# Fitting an antibody to an ABM domain

How does an antibody grip a surface where nonpolar methionines and prolines sit beside charged lysines and aspartates? Covering the nonpolar groups releases ordered water, but burying a charge without a partner costs energy. That is the problem posed by our target, an ABM domain-containing protein.

Here is the target: MYARITHVKMTDVKAAVERINENKHLMTEMTGWISSRIVQVSDDEAMGIGFFQTKEDYEASEEQFGKIMGVMKDFMAGPPDVKSGNVLFHHEA

And here is the antibody Fv we start from: VH: EVQLVQSGAEVKKPGESLRISCKGSGYTFTSYAITWVRQMPGKGLEWMGRINPGNSITNYSPSFQGHVTISADKSISTAYLQWSSLKASDTAMYYCARPLNKKFWAPAYWGQGTLVTVSS VL: DIQMTQSPSSLSASVGDRVTITCRASQSFFAFFNWYQQKPGKAPKLLIYADKKLQSGVPSRFSGSGSGTDFTLTISSLQPEDFATYYCQQWVSPDLRTFGQGTKVEIK

Structure prediction before any mutation:
Amino acid sequence: MYARITHVKMTDVKAAVERINENKHLMTEMTGWISSRIVQVSDDEAMGIGFFQTKEDYEASEEQFGKIMGVMKDFMAGPPDVKSGNVLFHHEA
Amino acid sequence: EVQLVQSGAEVKKPGESLRISCKGSGYTFTSYAITWVRQMPGKGLEWMGRINPGNSITNYSPSFQGHVTISADKSISTAYLQWSSLKASDTAMYYCARPLNKKFWAPAYWGQGTLVTVSS
Amino acid sequence: DIQMTQSPSSLSASVGDRVTITCRASQSFFAFFNWYQQKPGKAPKLLIYADKKLQSGVPSRFSGSGSGTDFTLTISSLQPEDFATYYCQQWVSPDLRTFGQGTKVEIK
């Protein structure tokens, strides 16, 4: 399992999330995509985490991720800060 | 009124050290990053790096990492660009810049430039 | 490093002409694009930021457009004061910004 961690400075976090909710199909078009979460970490900051079956699936998703970011572009104060890596621990209730 | 005033032109020899300065006024110096941009003679603009004067965090273009040092002295609202050992290829105009606003960080306020000439 | 191709590298035009300058990024699927004007011996001047937002004090004859990796600066009716060199800047991540090679706009 592989993850993309995205930190974005926003001009309007609520509006950005509404735009994503209107365009959720863009995430389902990524091969090997498992799930995503978007967390508001301050008034003007969001952090997203997206999970993929494999690193190769994550790498193949980069173009579609650009389109997803494009959906929110009007509400961003700058480009995303992106990190990625292997999921080393996974435990569910 | 926002102003960035840079130090004067420099003529140096290869191997010498140099520090040039950029003094900000008309705004809260620690609230905005200072960016350095190089323009070699007859060439385009190159982003070198930036400093956040509030916390002294720096970021460098890979092309300039290890070749220059960016620093700031917030007590006198001044940013610096420094070489420990100049090369002839460092001959260029150097600009400092500040972003437009806190919402979008496009360099909008520019210093007048500092010409650095490095020749044997 | 992200490579940018700005075209044309130079052009000759007359006052009143429509001028277009393009910028293409080769390695990114997302970025913000800014446009700068520079006259000889002067610092660059911001014209357009965040793809298409016009900076305060910039005439409305300047506009930015594009999508994906291709972005365009348009001058709808060239004026005598518009003869200059124009640079696009791609902003890909908080710490990664690249300028295009520049386009020199000369009087015909």
């Amino acid at each position: 399992m592989y993850a993309r961690i995205t930190h974005v400075k926003m001009t309007d976090v609520k509006a950005a999330v509404e735009r994503i909710n209107e365009n959720k199909h863009l995430m389902t078009e990524m091969t090997g995509w498992i799930s995503s979460r978007i967390v508001q970490v301050s008034d003007d900051e969001a952090m997203g985490i997206g999970f993929f079956q494999t690193k190769e699936d994550y790498e193949a998703s980069e173009e579609q991720f650009g389109k997803i970011m494009g959906v929110m572009k009007d509400f961003m104060a700058g480009p995303p800060d992106v990190k990625s890596g292997n999921v080393l621990f996974h435990h569910e209730a | 009124e926002v102003q960035l005033v840079q130090s004067g032109a420099e003529v140096k020899k290869p191997g010498e050290s140099l520090r040039i300065s950029c003094k900000g006024s008309g705004y809260t110096f620690t609230s905005y990053a200072i960016t350095w941009v190089r323009q070699m003679p007859g060439k385009g603009l190159e982003w070198m790096g930036r400093i956040n004067p509030g916390n002294s965090i720096t970021n460098y273009s890979p092309s300039f990492q290890g070749h220059v040092t960016i620093s700031a002295d917030k007590s006198i609202s001044t940013a610096y660009l420094q070489w420990s050992s100049l090369k002839a290829s460092d001959t260029a105009m150097y600009y400092c810049a500040r972003p437009l606003n806190k919402k979008f960080w496009a360099p909008a306020y520019w210093g007048q430039g500092t010409l650095v000439t490095v020749s044997s | 490093d992200i490579q940018m191709t700005q075209s044309p590298s130079s052009l000759s035009a007359s006052v009143g002409d429509r001028v277009t300058i393009t910028c293409r990024a080769s390695q990114s699927f997302f970025a913000f694009f800014n446009w700068y004007q520079q006259k000889p011996g002067k610092a660059p001047k911001l014209l357009i930021y965040a793809d298409k937002k016009l900076q305060s004090g910039v005439p409305s004859r300047f506009s930015g457009s594009g999508s994906g990796t291709d972005f365009t600066l348009t001058i709808s009716s060239l004026q005598p004061e518009d003869f200059a060199t124009y640079y696009c800047q791609q902003w890909v991540s908080p710490d990664l910004r690249t300028f295009g090679q520049g386009t020199k706009v000369e009087i015909k």

Nothing here is measured: the structures are predictions, and every effect comes from comparing computed interfaces. Numbering runs sequentially along each chain. I label antibody residues VH or VL, so unlabelled residues belong to the target. Each variant is made from the running best, initially the starting design.

## 1. VL F30T, D51Q and W91I

We begin with three light-chain replacements. VL Phe30 spans a target helix and loop, including Met69, Met76 and Pro80. VL Asp51 pairs with Lys73, and VL Trp91 rests on Gly78 and Pro79.

The variant ranks far worse and is dropped. It has no reliable predicted pose. Losing aromatic surface and a salt bridge together is a plausible cause, but we cannot divide the blame.

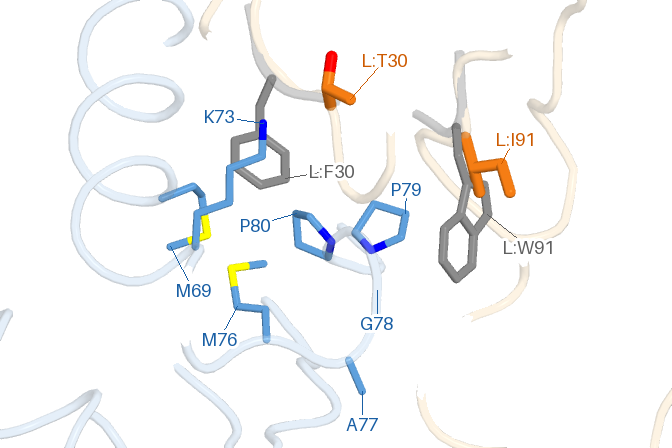
VL F30T and W91I are overlaid on the earlier pose near Met69, Met76 and Pro79, with old side chains gray, new ones orange and target residues blue. Throughout, dashed lines are the polar contacts of just the one model drawn; the description keeps to bonds found in a majority of the models.

## 2. VH K103L with VL V92A and S93A

VH Lys103, in CDR-H3, only grazes Thr11 and Ala77. In CDR-L3, VL Val92 and VL Ser93 brush Pro79 and Pro80.

These replacements are predicted to improve binding, and all join the running best. VH Leu103 settles against Lys9, Thr11, Asp44 and Ala77, and VH Phe104 now reaches Thr11. The alanines stay peripheral, so closer CDR-H3 packing seems the likely reason.

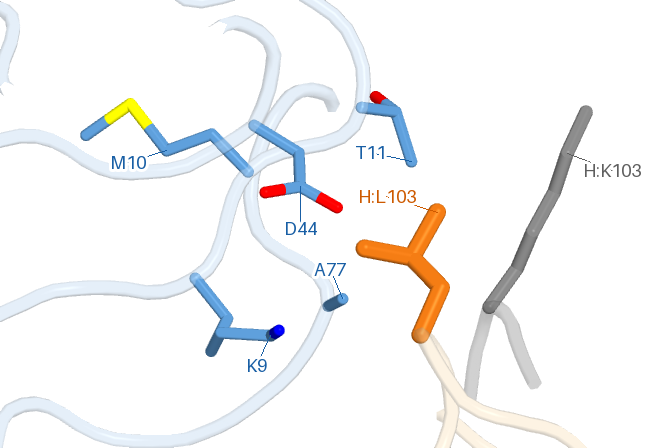
VH K103L is shown with Lys9, Thr11, Asp44 and Ala77.

## 3. VH L103R and F104H with VL P94E

That new leucine shares Thr11 and Ala77 with VH Phe104, while VL Pro94 lies against Asp81.

In silico, the variant underperforms by a wide margin. VH Arg103 keeps only Thr11, VH His104 makes glancing contact, and VL Glu94 disengages. Polar groups probably cover this patch poorly, and Asp81 may repel the glutamate.

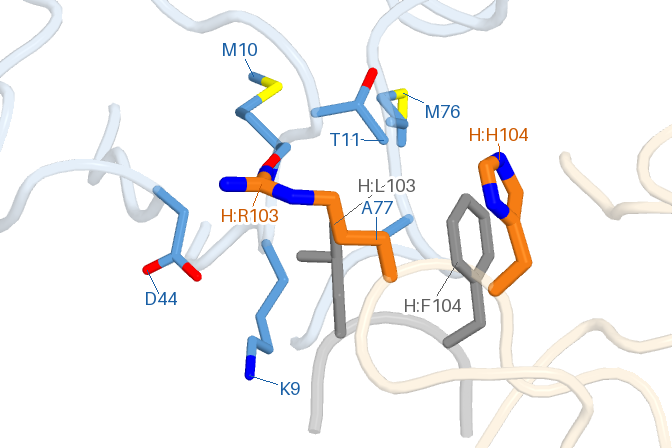
VH L103R and F104H appear beside Thr11, Asp44 and Ala77.

## 4. VH W105D with VL F29D, A31S and W91E

Here three aromatics become acids. VH Trp105 touches Lys9, VL Phe29 meets Glu62 and Glu63, and VL Trp91 covers Gly78 and Pro79. VL Ala31 has a backbone hydrogen bond to Lys73.

The combination ranks better and becomes the running best. VL Ser31 keeps the hydrogen bond and VL Glu91 still touches Pro79, but neither new aspartate finds a steady partner. The contacts do not explain the gain.

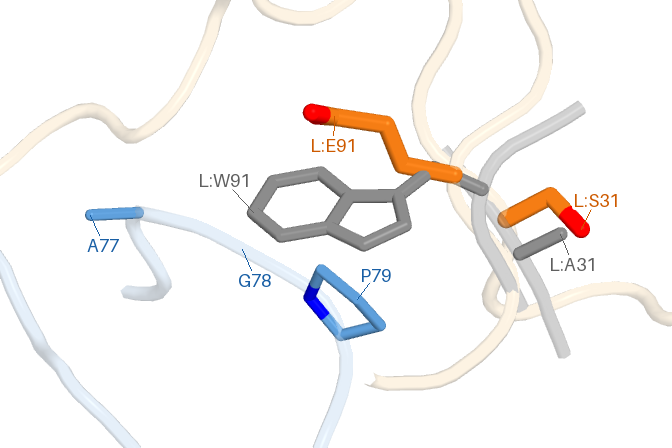
VL W91E and A31S are drawn with Ala77, Gly78 and Pro79.

## 5. VH F104Q with VL D51G and E91Y

Going in, VH Phe104 covers Thr11 and Ala77, VL Asp51 pairs with Lys73, and VL Glu91 meets Pro79.

This set is predicted to be strongly deleterious, and no dependable pose emerges. Glycine cannot make the salt bridge and glutamine offers less nonpolar surface, so either loss could contribute.

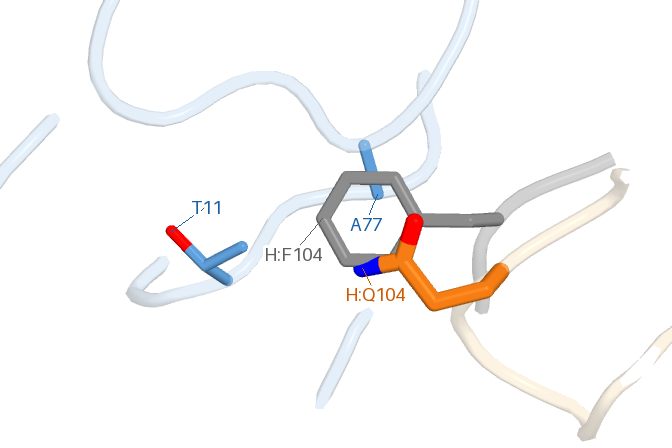
VH F104Q is shown near Thr11 and Ala77.

## 6. VH A33Y

VH Ala33, in CDR-H1, has no steady contact with the target.

Tyrosine outperforms it in silico, and we carry the replacement forward. VH Tyr33 has no steady target contact either, yet VH Asp105 now forms a salt bridge with Lys9. The effect looks indirect, perhaps through the larger ring positioning CDR-H3.

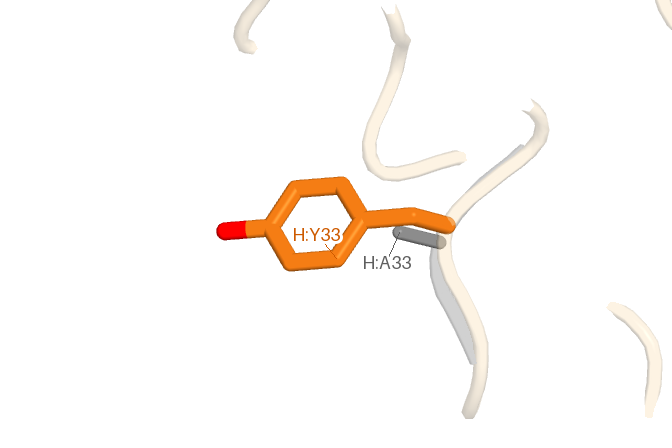
VH A33Y is shown, with no target residue close enough to draw.

## 7. VL F30L, A92I and A93F

VL Phe30 lies across Met69, Gly70, Lys73, Met76 and Pro80. Both alanines skim Pro79, and VL Ala93 also skims Pro80.

The result ranks far worse. VL Leu30 keeps those partners and adds a backbone hydrogen bond with Gly66, VL Phe93 reaches Phe65, Pro80 and Val82, and VL Ile92 holds nothing steadily. But the pose shifts: VH Lys102 loses its backbone hydrogen bond to Lys9, and VH Leu103 leaves Thr11 and Ala77. The light chain seems to gain at the heavy chain's expense.

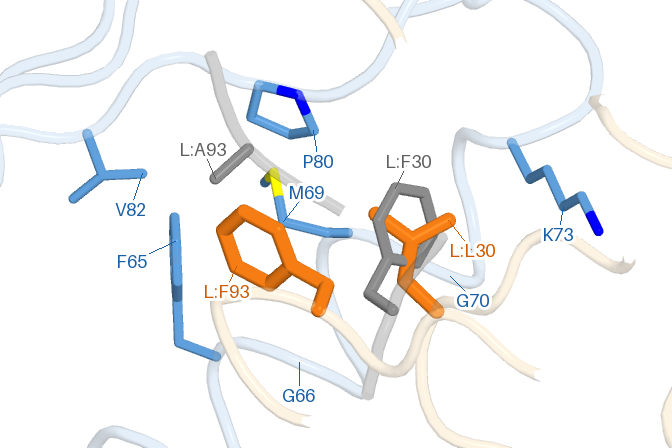
VL F30L and A93F appear among Phe65, Gly66, Met69, Pro80 and Val82.

## 8. VL A93S

Now VL Ala93, at the edge of Pro79 and Pro80, returns to serine.

The replacement is predicted to be neutral, and the running best keeps alanine. Serine makes the same faint contacts, suggesting that either small side chain fits.

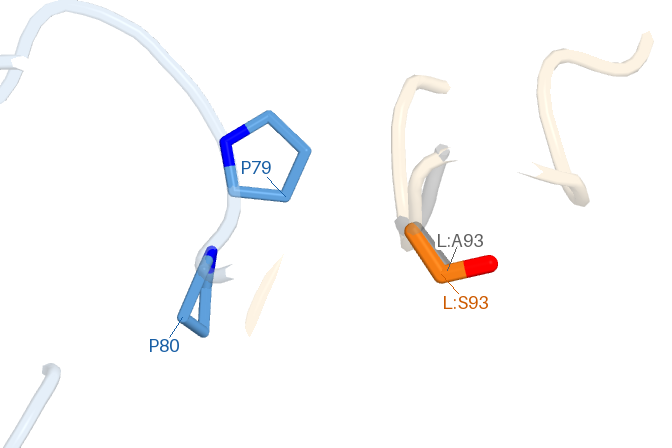
VL A93S is drawn beside Pro79 and Pro80.

## 9. VH D105Q

VH Asp105, the salt-bridge partner of Lys9, becomes an uncharged amide.

This variant ranks worse. VH Gln105 only brushes the lysine, which suggests that the negative charge is what helps here.

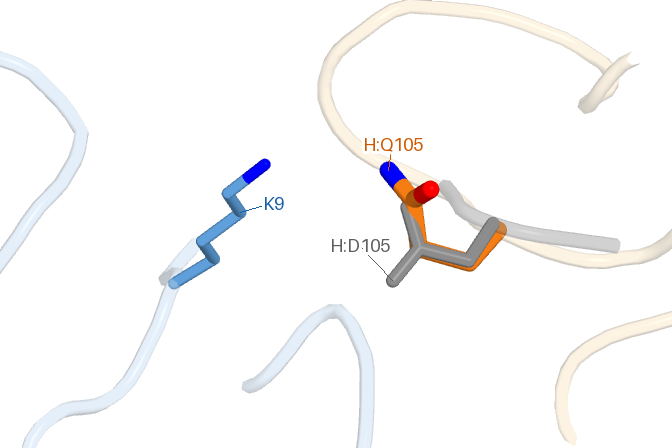
VH D105Q is shown with Lys9.

## 10. VH L103K

VH Leu103, resting on Thr11, Asp44 and Ala77, reverts to lysine.

The reversion is predicted to impair binding severely. VH Lys103 gains a salt bridge with Asp44 but loses Thr11, while VL Phe30 slips from Gly70, Lys73 and Met76 toward Gly66. This isolates leucine's value: a new charge pair apparently cannot repay the lost packing.

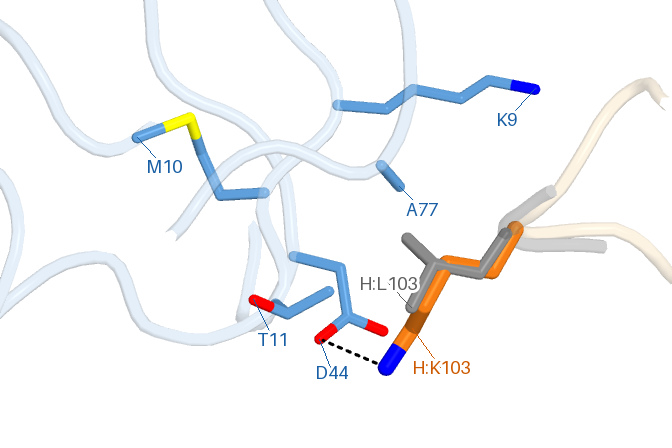
VH L103K appears with Thr11, Asp44 and Ala77.

## 11. VH F104N and D105S with VL E91R and A93E

VH Phe104 covers Thr11 and Ala77, and VH Asp105 pairs with Lys9. VL Glu91 touches Pro79, and VL Ala93 grazes Pro79 and Pro80.

Together the replacements rank far worse, leaving no trustworthy pose to inspect. Stripping CDR-H3 of a ring and a useful charge probably hurts, though the light-chain charges may matter too.

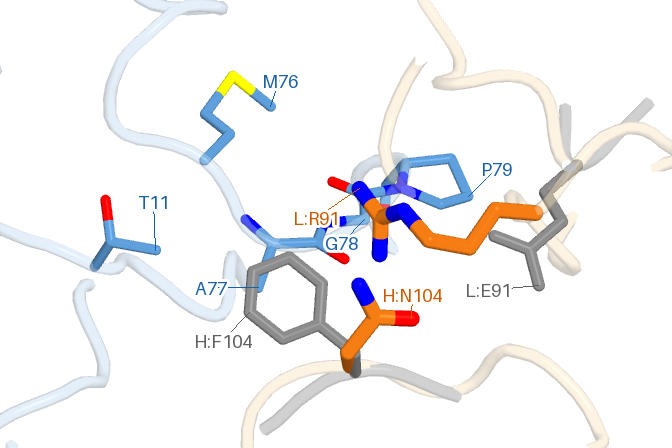
VL E91R and VH F104N are overlaid on the earlier pose near Thr11, Ala77 and Pro79.

## 12. VH L103Y

What about a ring where VH Leu103 meets Thr11, Asp44 and Ala77?

Tyrosine underperforms badly in silico. It keeps Thr11 and Asp44 but loses Ala77, the pose moves, and VH Asp105 parts from Lys9. Alongside lysine and arginine, this suggests a site suited to a compact, nonpolar side chain.

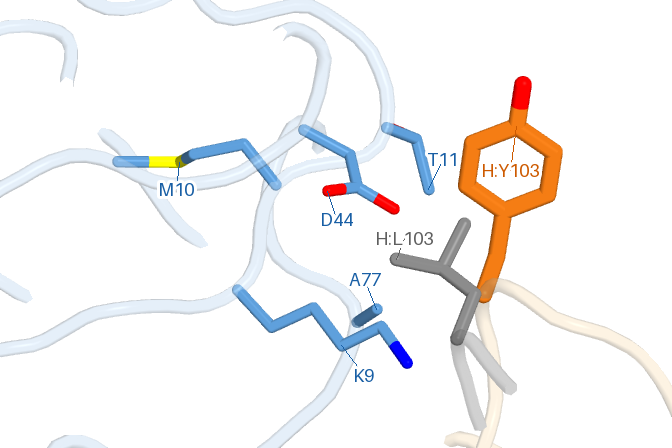
VH L103Y is drawn with Lys9, Thr11, Asp44 and Ala77.

## 13. VL S31A, A93S and R97Y

VL Ser31 has the backbone hydrogen bond to Lys73, while VL Ala93 and VL Arg97 sit at the fringe of Pro79.

The set is predicted to be deleterious. The hydrogen bond survives, VL Ser93 still grazes Pro79, and VL Tyr97 has no steady contact. VL Lys52 even gains a salt bridge with Asp74, and VL Pro94 reaches Pro80, so the contacts leave the decline unexplained.

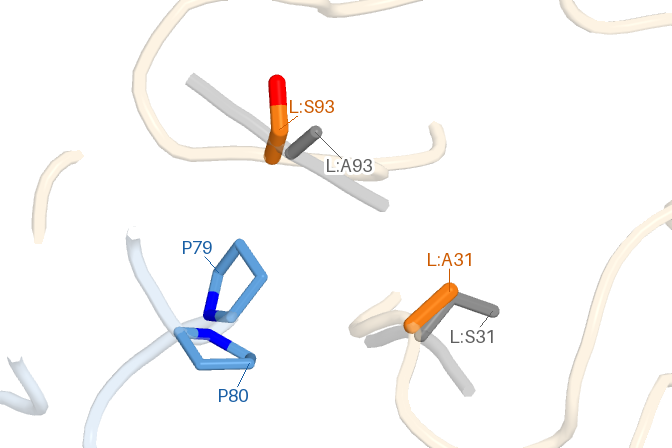
VL S31A and A93S are shown with Pro79 and Pro80.

## 14. VL F30L, F32Y, E91Y and R97S

In CDR-L1, VL Phe30 and VL Phe32 both press against Lys73 and Met76. VL Glu91 touches Pro79, which VL Arg97 only skims.

This variant ranks far worse. VL Leu30 retains Met69 and Pro80, and VL Tyr32 retains Gly78 and Pro79, but both release Lys73 and Met76. VL Tyr91 stays on Pro79 while VL Ser97 disengages. The thinner CDR-L1 packing probably outweighs the gains, again VL Lys52 with Asp74 and VL Pro94 with Pro80.

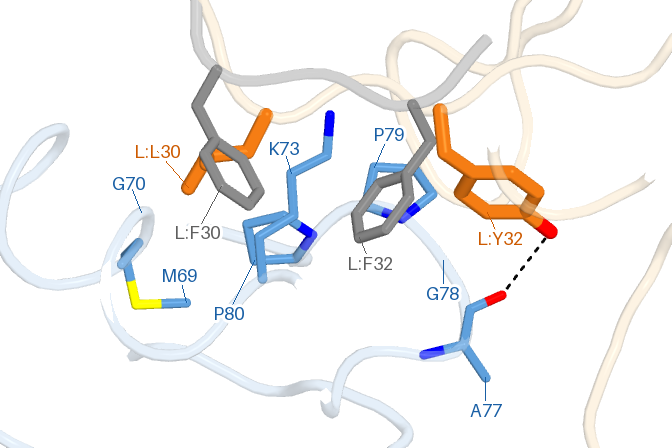
VL F30L and F32Y appear near Met69, Lys73, Pro79 and Pro80.

## 15. VL P94Y

VL Pro94 lies against Asp81, on a target strand.

Tyrosine here is predicted to impair binding greatly. It hydrogen-bonds to Glu62 and touches Val82, but leaves Asp81, and both VH Leu103 and VH Phe104 lose Thr11. Proline's small, rigid ring may help both chains seat together.

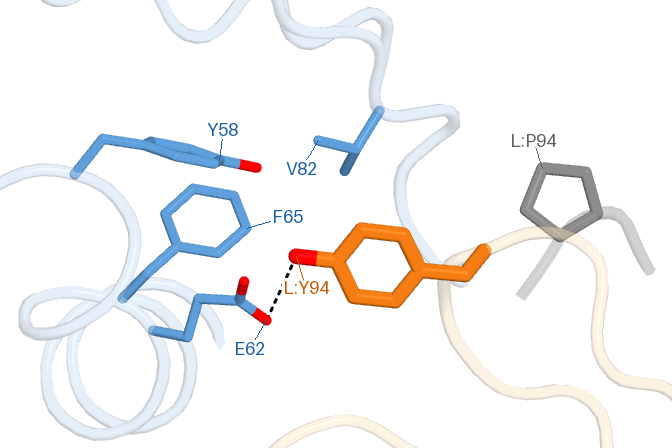
VL P94Y is shown near Tyr58, Glu62, Phe65 and Val82, with the old binder overlaid on the new pose.

## 16. VL R97W

VL Arg97, in CDR-L3, makes only slight contact with Pro79.

With tryptophan, the design ranks worse. The ring finds no steady partner, and although VL Pro94 gains Pro80, VL Phe30 trades Gly70, Lys73 and Met76 for Gly66. Arginine may support the neighbouring loops indirectly, consistent with the declines when tyrosine or serine replaces it in combination.

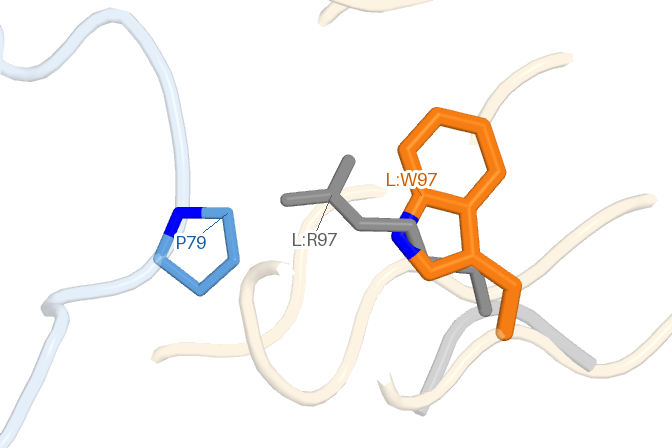
VL R97W is drawn beside Pro79.

## What this target asks of a binder

The overall best is variant 6, which ranks far better than the start and has a confidently predicted interface. It carries VH A33Y, K103L and W105D, with VL F29D, A31S, W91E, V92A and S93A.

Here is its sequence: VH: EVQLVQSGAEVKKPGESLRISCKGSGYTFTSYYITWVRQMPGKGLEWMGRINPGNSITNYSPSFQGHVTISADKSISTAYLQWSSLKASDTAMYYCARPLNKLFDAPAYWGQGTLVTVSS VL: DIQMTQSPSSLSASVGDRVTITCRASQSDFSFFNWYQQKPGKAPKLLIYADKKLQSGVPSRFSGSGSGTDFTLTISSLQPEDFATYYCQQEAAPDLRTFGQGTKVEIK

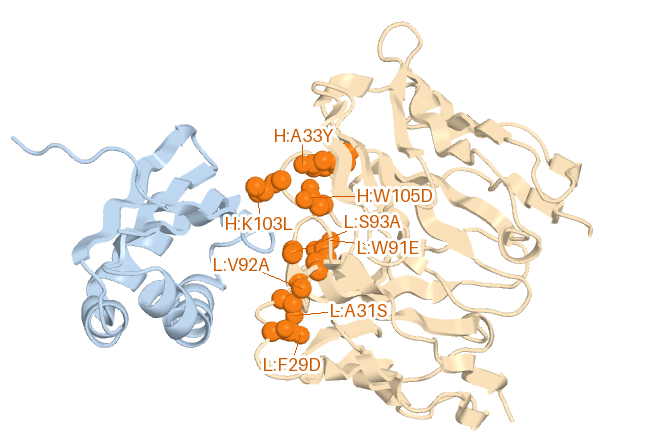
The whole final complex shows the target in pale blue and the binder in pale orange, with side chains that differ from the start as orange spheres.

So the predictions favor two nonpolar patches seated at once. Compact VH Leu103 and aromatic VH Phe104 cover Thr11 and Ala77, while VL Phe30 and VL Phe32 cover the surface around Lys73 and Met76. Acids answer the target's lysines, VH Asp105 for Lys9 and VL Asp51 for Lys73, backed by backbone hydrogen bonds involving VH Lys102 and VL Ser31. Of these positions, only VH 103 and VH 105 are tested alone.

Around that core, the predictions favor tyrosine at VH 33, a small residue at VL 93, proline at VL 94 and arginine at VL 97. They disfavor long cations or a bulky ring at VH 103, and they warn against any new salt bridge or hydrogen bond that comes at the cost of packing in either patch.